Engineer: The starting design is a 72-residue minibinder against a thioesterase domain-containing protein. How does it sit?

Target: MKNPMEMTGLEFLQAMIEGHIPPASISKTIPMQPTEISEGSVTFKAQADHNHLNPLGGVHGGFAATVLDSVTGCAVHTMLPAGVGYGTIDLNVKMCRPIPQNQALIATGKVINLSKNLGISEGKIIDDEGKLYAYATATCMIIRP

Starting design: GESRREMLRRQLYSQAAAFLAHLAEKGEEAELRKQIRALSREKLRGILDALAEEPPSPAVAQVRSVIEEVLA

Modelled complex:
């Protein structure tokens, strides 16, 4: 099996779906996992539970923000060659509908523009009827050797 | 510039450390040793630095021990 440092971003994320690469540790506390990938695009499944509530009993906006950070970053990651990294420098989130507890949602990320040093992506969280729960744009810096 | 390259090195070594610990957790010792033997001494030292930032675990300890064996 290829060493992660020799994988493209697409190879790395595919290996994660296949169980050869461990999921990011954030997924231990924010339940989400990648389900589909292609160049410039990712899909995650995400589901909030009773550990993700704000003081008023609704699902915390931070749950949606974390899921959107992941899909927007991973979308950029799929476009990167081996040995190239990235970091998010701006994430702008719009909360459109309250996130329900105990209901699986679909989160998608898609690259809008990729240049030498910047990746711009967008993300959304929807249900199986296509209702929009949250939306984000992200700017990622690309870090090359 | 310099801080961005250091960030990249930390990202790459952290990914490699997590992968090796994953092999240890799964009991895949032969594959763990194969992967470590295939890495340069520089990369192994960078991975040791990344492992030092990890919470202690039997898997982390095993990876560190195997790397130290290879570097000896």
């Amino acid at each position: 099996m290829k060493n992660p440092m020799e994988m493209t971003g697409l190879e790395f994320l595919q290996a994660m779906i296949e169980g050869h690469i461990p999921p990011a540790s954030i997924s231990k506390t924010i339940p989400m996992q990648p389900t589909e990938i292609s160049e410039g695009s990712v899909t995650f499944k995400a589901q909030a539970d009773h550990n993700h509530l704000n003081p008023l009993g609704g699902v915390h906006g931070g749950f949606a923000a974390t899921v959107l950070d992941s899909v927007t970053g991973c979308a950029v990651h799929t476009m990167l060659p081996a040995g190239v990294g990235y970091g998010t420098i701006d994430l702008n989130v719009k909360m459109c509908r309250p996130i329900p507890q105990n209901q699986a949602l679909i989160a998608t990320g898609k690259v809008i523009n990729l240049s030498k040093n910047l990746g711009i992506s967008e993300g959304k969280i929807i249900d199986d009827e296509g209702k929009l729960y949250a939306y984000a744009t992200a700017t990622c810096m690309i870090i090359r050797p | 510039g310099e801080s961005r390259r250091e960030m990249l090195r930390r990202q790459l070594y952290s990914q490699a450390a997590a992968f090796l610990a994953h092999l240890a957790e799964k009991g895949e010792e032969a594959e763990l040793r194969k992967q470590i033997r295939a890495l340069s001494r520089e990369k192994l030292r960078g991975i040791l630095d990344a492992l030092a930032e990890e919470p202690p675990s039997p898997a982390v300890a095993q990876v560190r021990s195997v790397i130290e064996e290879v570097l000896a």

Analyst: Every structure and change in binding here is computed, not measured. The binder's first helix lies across the target, its early turns near target Met141 to Pro145, its middle against Met5, Phe12 and Gly83 to Tyr86, and its later turns by Met1, Pro4 and Gly19 to Pro22. The second and third helices reach target Met1 and Met5, respectively.

Engineer: On the first helix, Met7 rests against target Met141 and Ile143, and Gln11 hydrogen-bonds to the backbone of target Tyr86. Does M7E with Q11D disrupt association?

Analyst: Yes, predicted association is badly disrupted. Neither new residue keeps a steady contact, and the pose shifts. Carboxylates probably suit this largely nonpolar patch poorly, though either edit could be responsible.

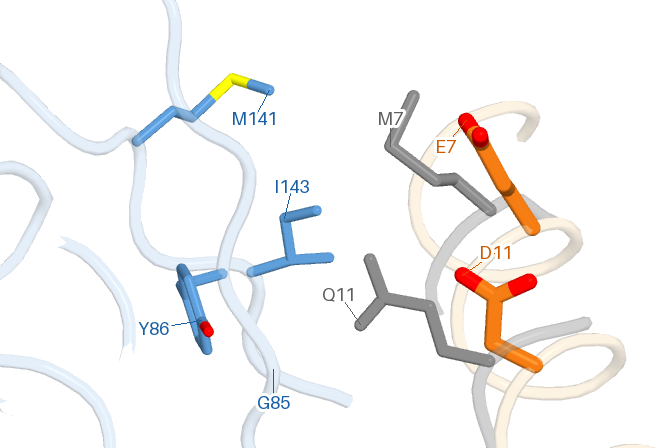
M7E and Q11D near target Tyr86, Met141 and Ile143, with old side chains gray, new ones orange and target residues blue. The close-ups each come from a single predicted structure, whose polar contacts are dashed; some don't hold up in repeat predictions, and the text doesn't count them.

Engineer: Binder Ala18 grazes target Pro22, while Phe19 nestles against target Met1, Pro4 and Ile21. Is A18S with F19Y worth pursuing?

Analyst: No, it is predicted to bind worse. Tyr19 keeps those partners and Ser18 stays marginal, but the hydrogen bonds to target Tyr86 and Gly19 disappear. The added hydroxyls may nudge the helix out of position.

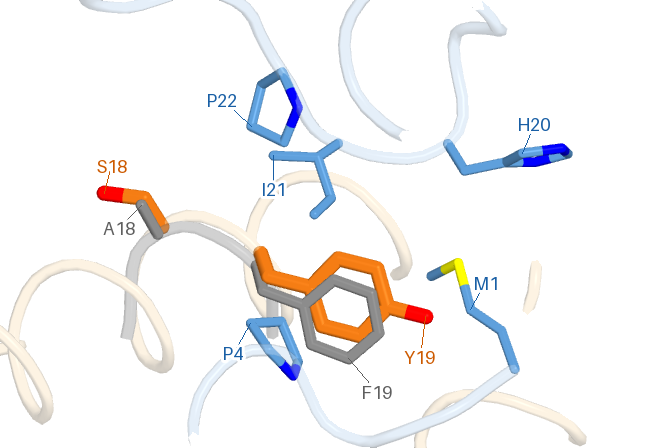
A18S and F19Y beside target Met1, Pro4, Ile21 and Pro22.

Engineer: Gln35, on the second helix, hydrogen-bonds to the backbone of target Met1. Suppose Q35I is introduced. What happens?

Analyst: Binding would probably weaken greatly, and the binder can no longer be placed reliably. Isoleucine's side chain cannot hydrogen-bond, which suggests that this polar link is an anchor.

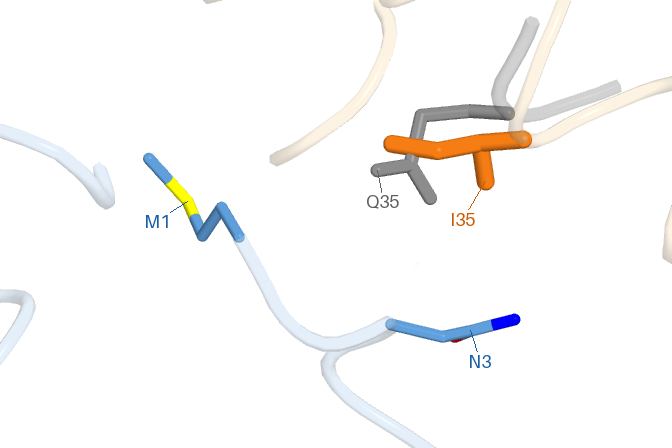
Q35I near target Met1 and Asn3.

Engineer: Binder Arg4 leans on target Met141, and Glu31, on the second helix, brushes target Met1. Does R4L with E31V disrupt association?

Analyst: Yes, modelled association is weaker. Leu4 still meets Met141, but Val31 has no stable partner. Binder Met7 loses its packing and Phe19 loses target Ile21, so the cost may be indirect.

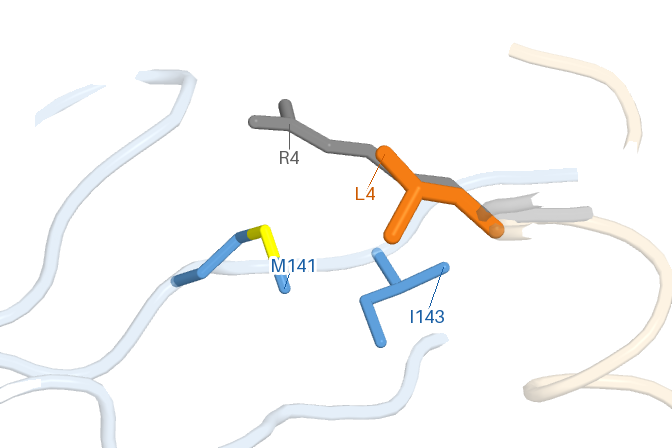
R4L beside target Met141 and Ile143.

Engineer: Is Q11T worth pursuing, changing only the glutamine that bonds to target Tyr86?

Analyst: No, expected binding is worse. Thr11 makes no lasting contact, binder Met7 comes away, and Leu8 loses target Val84. Threonine is probably too short to reach the backbone that glutamine holds.

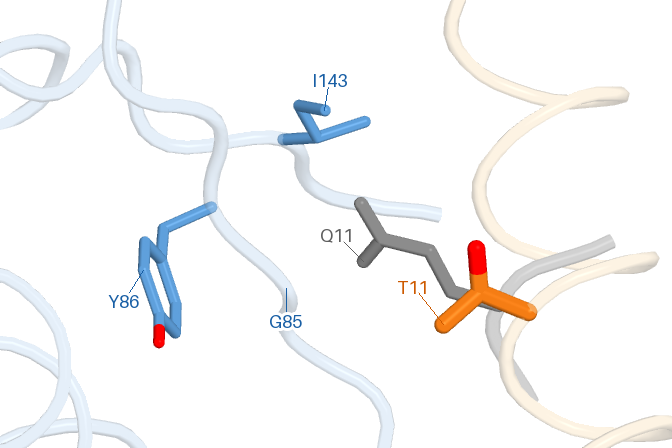
Q11T near target Gly85, Tyr86 and Ile143.

Engineer: Binder Ala16 touches target Met5, a turn from where Phe19 covers target Met1, Pro4 and Ile21. What would A16L with F19V do?

Analyst: Predicted binding falls sharply. Leu16 reaches target Pro4 as well as Met5, but Val19 loses Met1, and binder Leu8 loses target Val84 and Arg144. Valine may be too small to replace the ring, although this candidate cannot separate the edits.

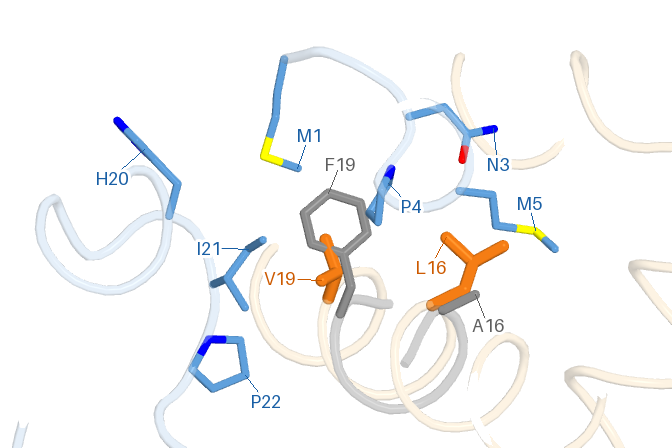
A16L and F19V among target Met1, Pro4, Met5 and Ile21.

Engineer: Binder Arg5 skims target Pro145, and Leu12 lies against target Met5 and Gly83. Does R5D with L12N disrupt association?

Analyst: Yes, severely, in the prediction. Asp5 only grazes target Arg144 and Pro145, while Asn12 keeps Met5 but loses Gly83. Asparagine may lack the reach, and an acid may be unwelcome near the target's terminal carboxylate.

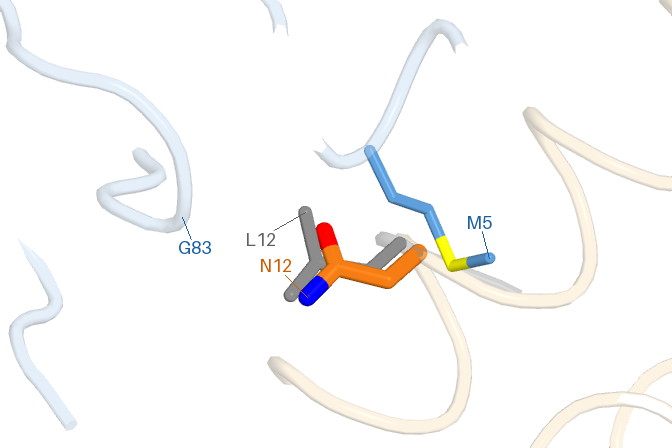
L12N beside target Met5 and Gly83.

Engineer: Q11L puts a nonpolar side chain where glutamine bonds to target Tyr86. Is that candidate worth pursuing?

Analyst: No, it is computed to bind worse, so the starting design remains the incumbent. Leu11 finds no steady partner. Binder Arg5 settles onto target Pro145, but Met7 disengages and Leu8 leaves target Val84. In this setting, nothing seems to repay the lost hydrogen bond.

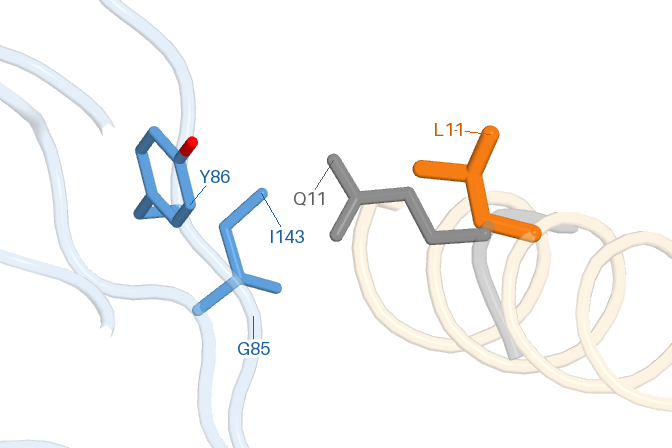
Q11L near target Gly85, Tyr86 and Ile143.

Engineer: Binder Gln15 sits against target Phe12, and Lys43, on the third helix, against target Met5. Suppose Q15I and K43L go in together. What follows?

Analyst: Binding would likely be far weaker. With no dependable placement, there are no contacts to explain why. Both replacements are branched and shorter, so they may fit poorly despite their nonpolar partners.

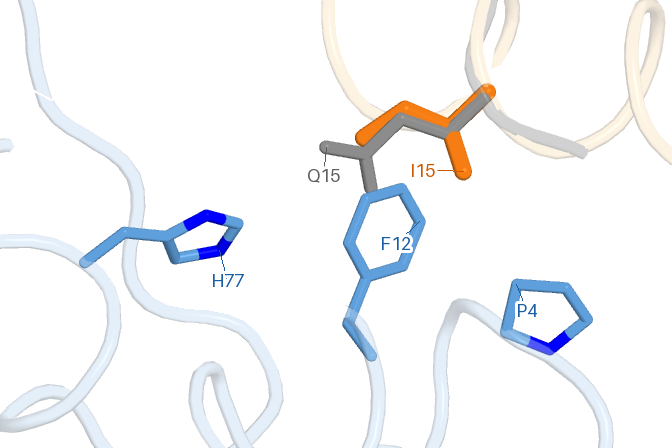
Q15I near target Pro4, Phe12 and His77.

Engineer: Binder Arg4 contacts target Met141, and Leu12 contacts target Met5 and Gly83. Does R4P with L12Q disrupt association?

Analyst: No, predicted association is promoted, and this becomes the incumbent. Gln12 hydrogen-bonds to the Gly83 backbone, while binder Pro4 merely brushes target Ile143. Binder Arg5 gains a bond to the backbone of target Arg144 and packing against Pro145, and Glu31 bonds to that of target Met1. Binder Met7 loses its packing, so that is evidently dispensable. Glutamine's reach may help, and proline is often tolerated near a helix's start, but neither edit is isolated.

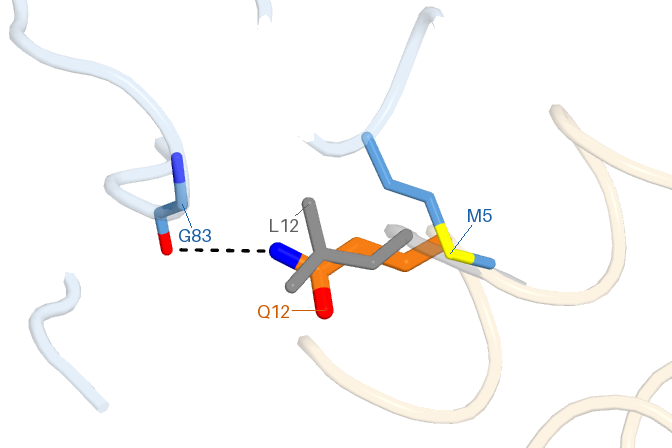
L12Q beside target Met5 and Gly83.

Engineer: On that incumbent, is Q12G worth pursuing, removing the side chain bonded to target Gly83?

Analyst: No, modelled binding is worse. Gly12 only grazes target Met5, and although binder Ala16 closes onto that methionine, the Gly83 bond is gone. That supports a role for Gln12, though glycine may also loosen the helix.

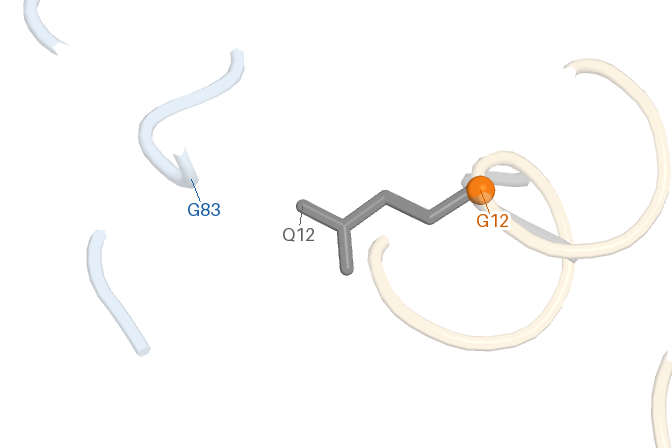
Q12G near target Gly83.

Engineer: Binder Leu8 rests on target Ile143 and Pro145, and Gln35 still bonds to target Met1. What would happen with L8E and Q35M?

Analyst: Binding would probably drop steeply, and no trustworthy arrangement emerges. A charge against a nonpolar patch and the loss of the amide at 35 are both plausible causes.

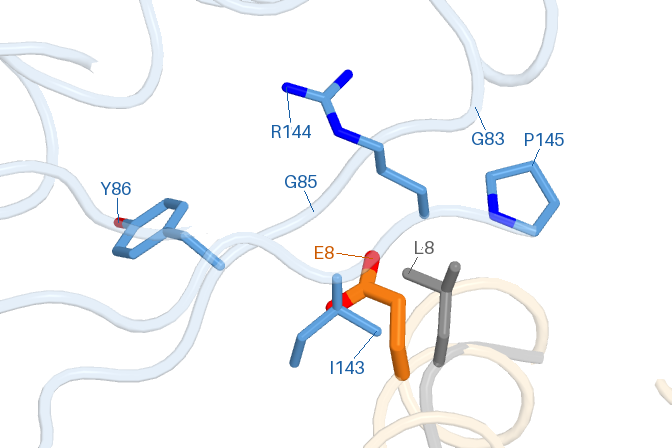
L8E near target Tyr86, Ile143, Arg144 and Pro145.

Engineer: Ala38, on the second helix, has no persistent contact with the target. Does A38G disrupt association?

Analyst: No, computed association is essentially unaffected, and the incumbent keeps alanine. Gly38 makes no steady contact either, which probably explains the indifference.

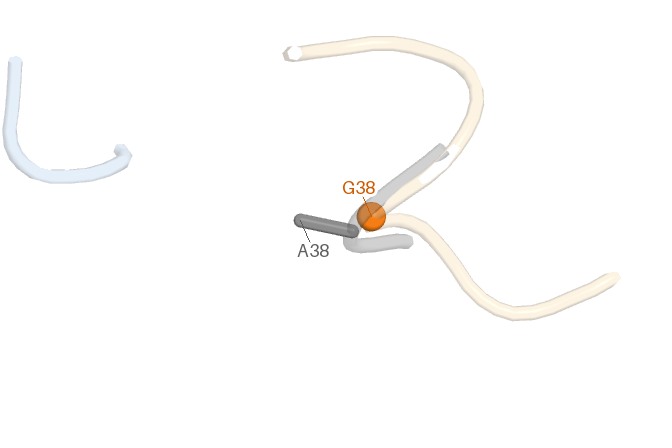
A38G, with no target residue close enough to draw.

Engineer: Leu39, in the binder loop that follows, lightly touches target Asn3 and Met5. Is L39F worth pursuing?

Analyst: Yes, it is predicted to bind better and is carried forward. Phe39 presses against both residues, presumably because the larger ring spans a gap that leucine leaves. Binder Gln12 also gains target Met5 and Phe19 gains target Asn3, though Glu31 loses its bond to target Met1.

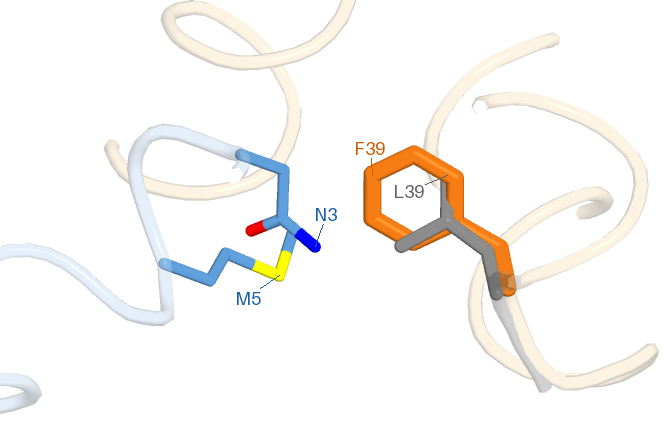
L39F beside target Asn3 and Met5.

Engineer: Binder Phe19 now covers target Met1, Asn3, Pro4 and Ile21, while Gln35 holds the Met1 backbone. Suppose F19Q and Q35S are introduced. How does binding respond?

Analyst: It would likely weaken a great deal. Gln19 retains only Met1 and Pro4, and Ser35 has no stable contact. Glutamine probably cannot replace the ring's broad surface, and serine, although polar, looks too short.

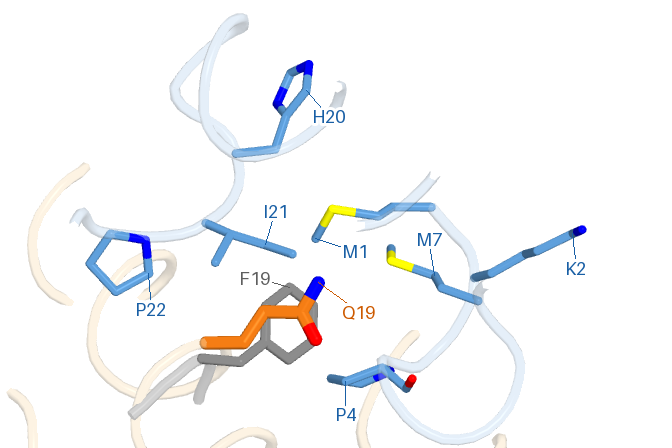
F19Q among target Met1, Pro4, Ile21 and Pro22.

Engineer: Binder Arg5 lies along target Pro145, and Lys43 along target Met5. Does R5W with K43W disrupt association?

Analyst: Yes, the predicted disruption is large. Each tryptophan keeps its partner, and binder Leu8 trades target Pro145 for Gly85, but Tyr13 loses target Met5 and Phe19 loses target Asn3. One or both bulky rings may displace their neighbors.

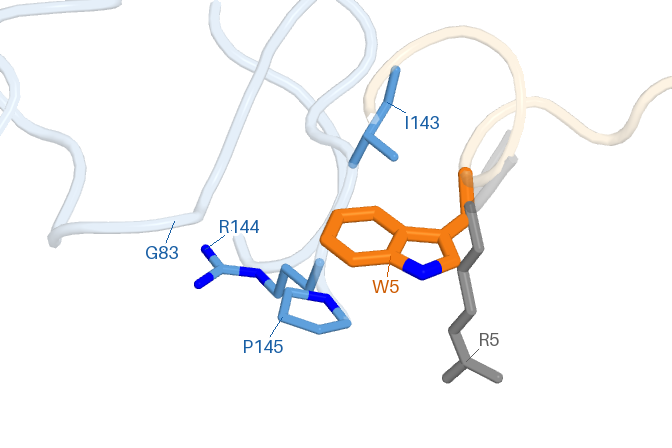
R5W near target Ile143, Arg144 and Pro145.

Engineer: In the incumbent, Gln11 only skims target Tyr86, and Ala16 scarcely meets target Met5. Is Q11M with A16L worth pursuing?

Analyst: Yes, expected binding improves, and both edits are kept. Met11 stays marginal, while Leu16 fits against target Asn3, Pro4 and Met5. Binder His22 gains target Ile21 and Glu31 regains its bond to target Met1, though Tyr13 and Phe39 lose target Met5. Leucine filling space is a plausible reason, but is not isolated. Its earlier poor showing comes alongside F19V, and Gln11 may be easier to replace with its bond already gone.

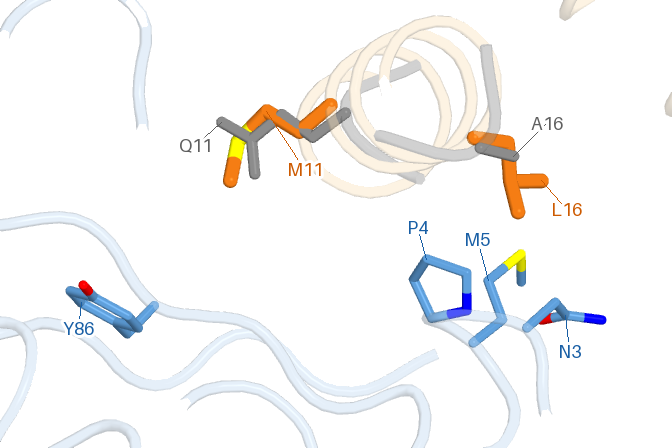
Q11M and A16L near target Asn3, Pro4, Met5 and Tyr86.

Engineer: Binder Lys43 now lacks a steady partner. What would K43R do to binding?

Analyst: Probably very little, so the incumbent stands. Arg43 just brushes target Met5, and keeping the same charge at the interface's edge seems to add nothing.

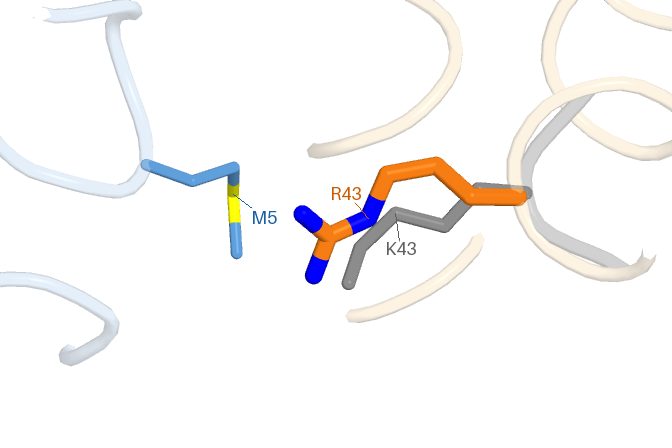
K43R near target Met5.

Engineer: Which design comes out best overall?

Analyst: The one carrying R4P, Q11M, L12Q, A16L and L39F. It is predicted to bind far better than the start, with a confidently modelled interface.

Final design: GESPREMLRRMQYSQLAAFLAHLAEKGEEAELRKQIRAFSREKLRGILDALAEEPPSPAVAQVRSVIEEVLA

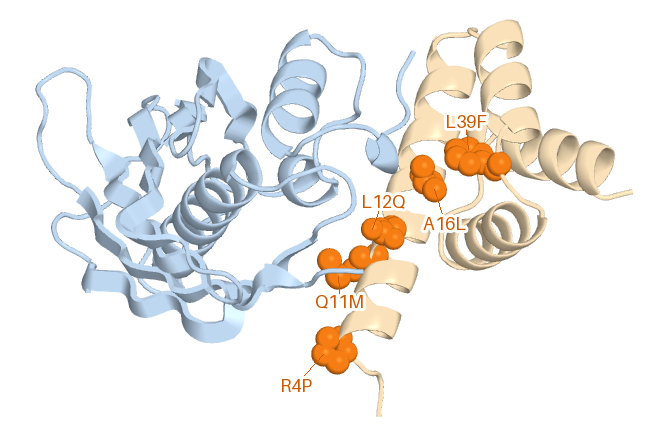
The whole final complex, with the target pale blue, the binder pale orange and side chains that differ from the start as orange spheres.

Engineer: So what does this target want from a binder?

Analyst: The predictions favor substantial nonpolar side chains around the target's N-terminal stretch. Binder Phe19 covers target Met1, Asn3, Pro4 and Ile21, Leu16 covers target Asn3 to Met5, and Phe39 meets target Asn3. Further along, binder Gln15 lies against target Pro4 and Phe12, Leu8 against target Ile143 and Pro145, and Arg5 against that same proline.

They also favor polar side chains long enough to reach the target's backbone: binder Gln12 to Gly83, Gln35 and Glu31 to Met1, and His22 and Lys26 to Gly19. Single edits support Gln12, Gln35 and Phe39 most directly.

In the binder, they disfavor isoleucine at 35, glycine at 12, and threonine or leucine at 11 while glutamine there still holds target Tyr86. Paired edits warn, less specifically, against replacing Phe19, placing acids early in the first helix, combining isoleucine at 15 with leucine at 43, and crowding 5 and 43 with tryptophan. Added bulk appears to pay where it fills a gap without costing a backbone anchor.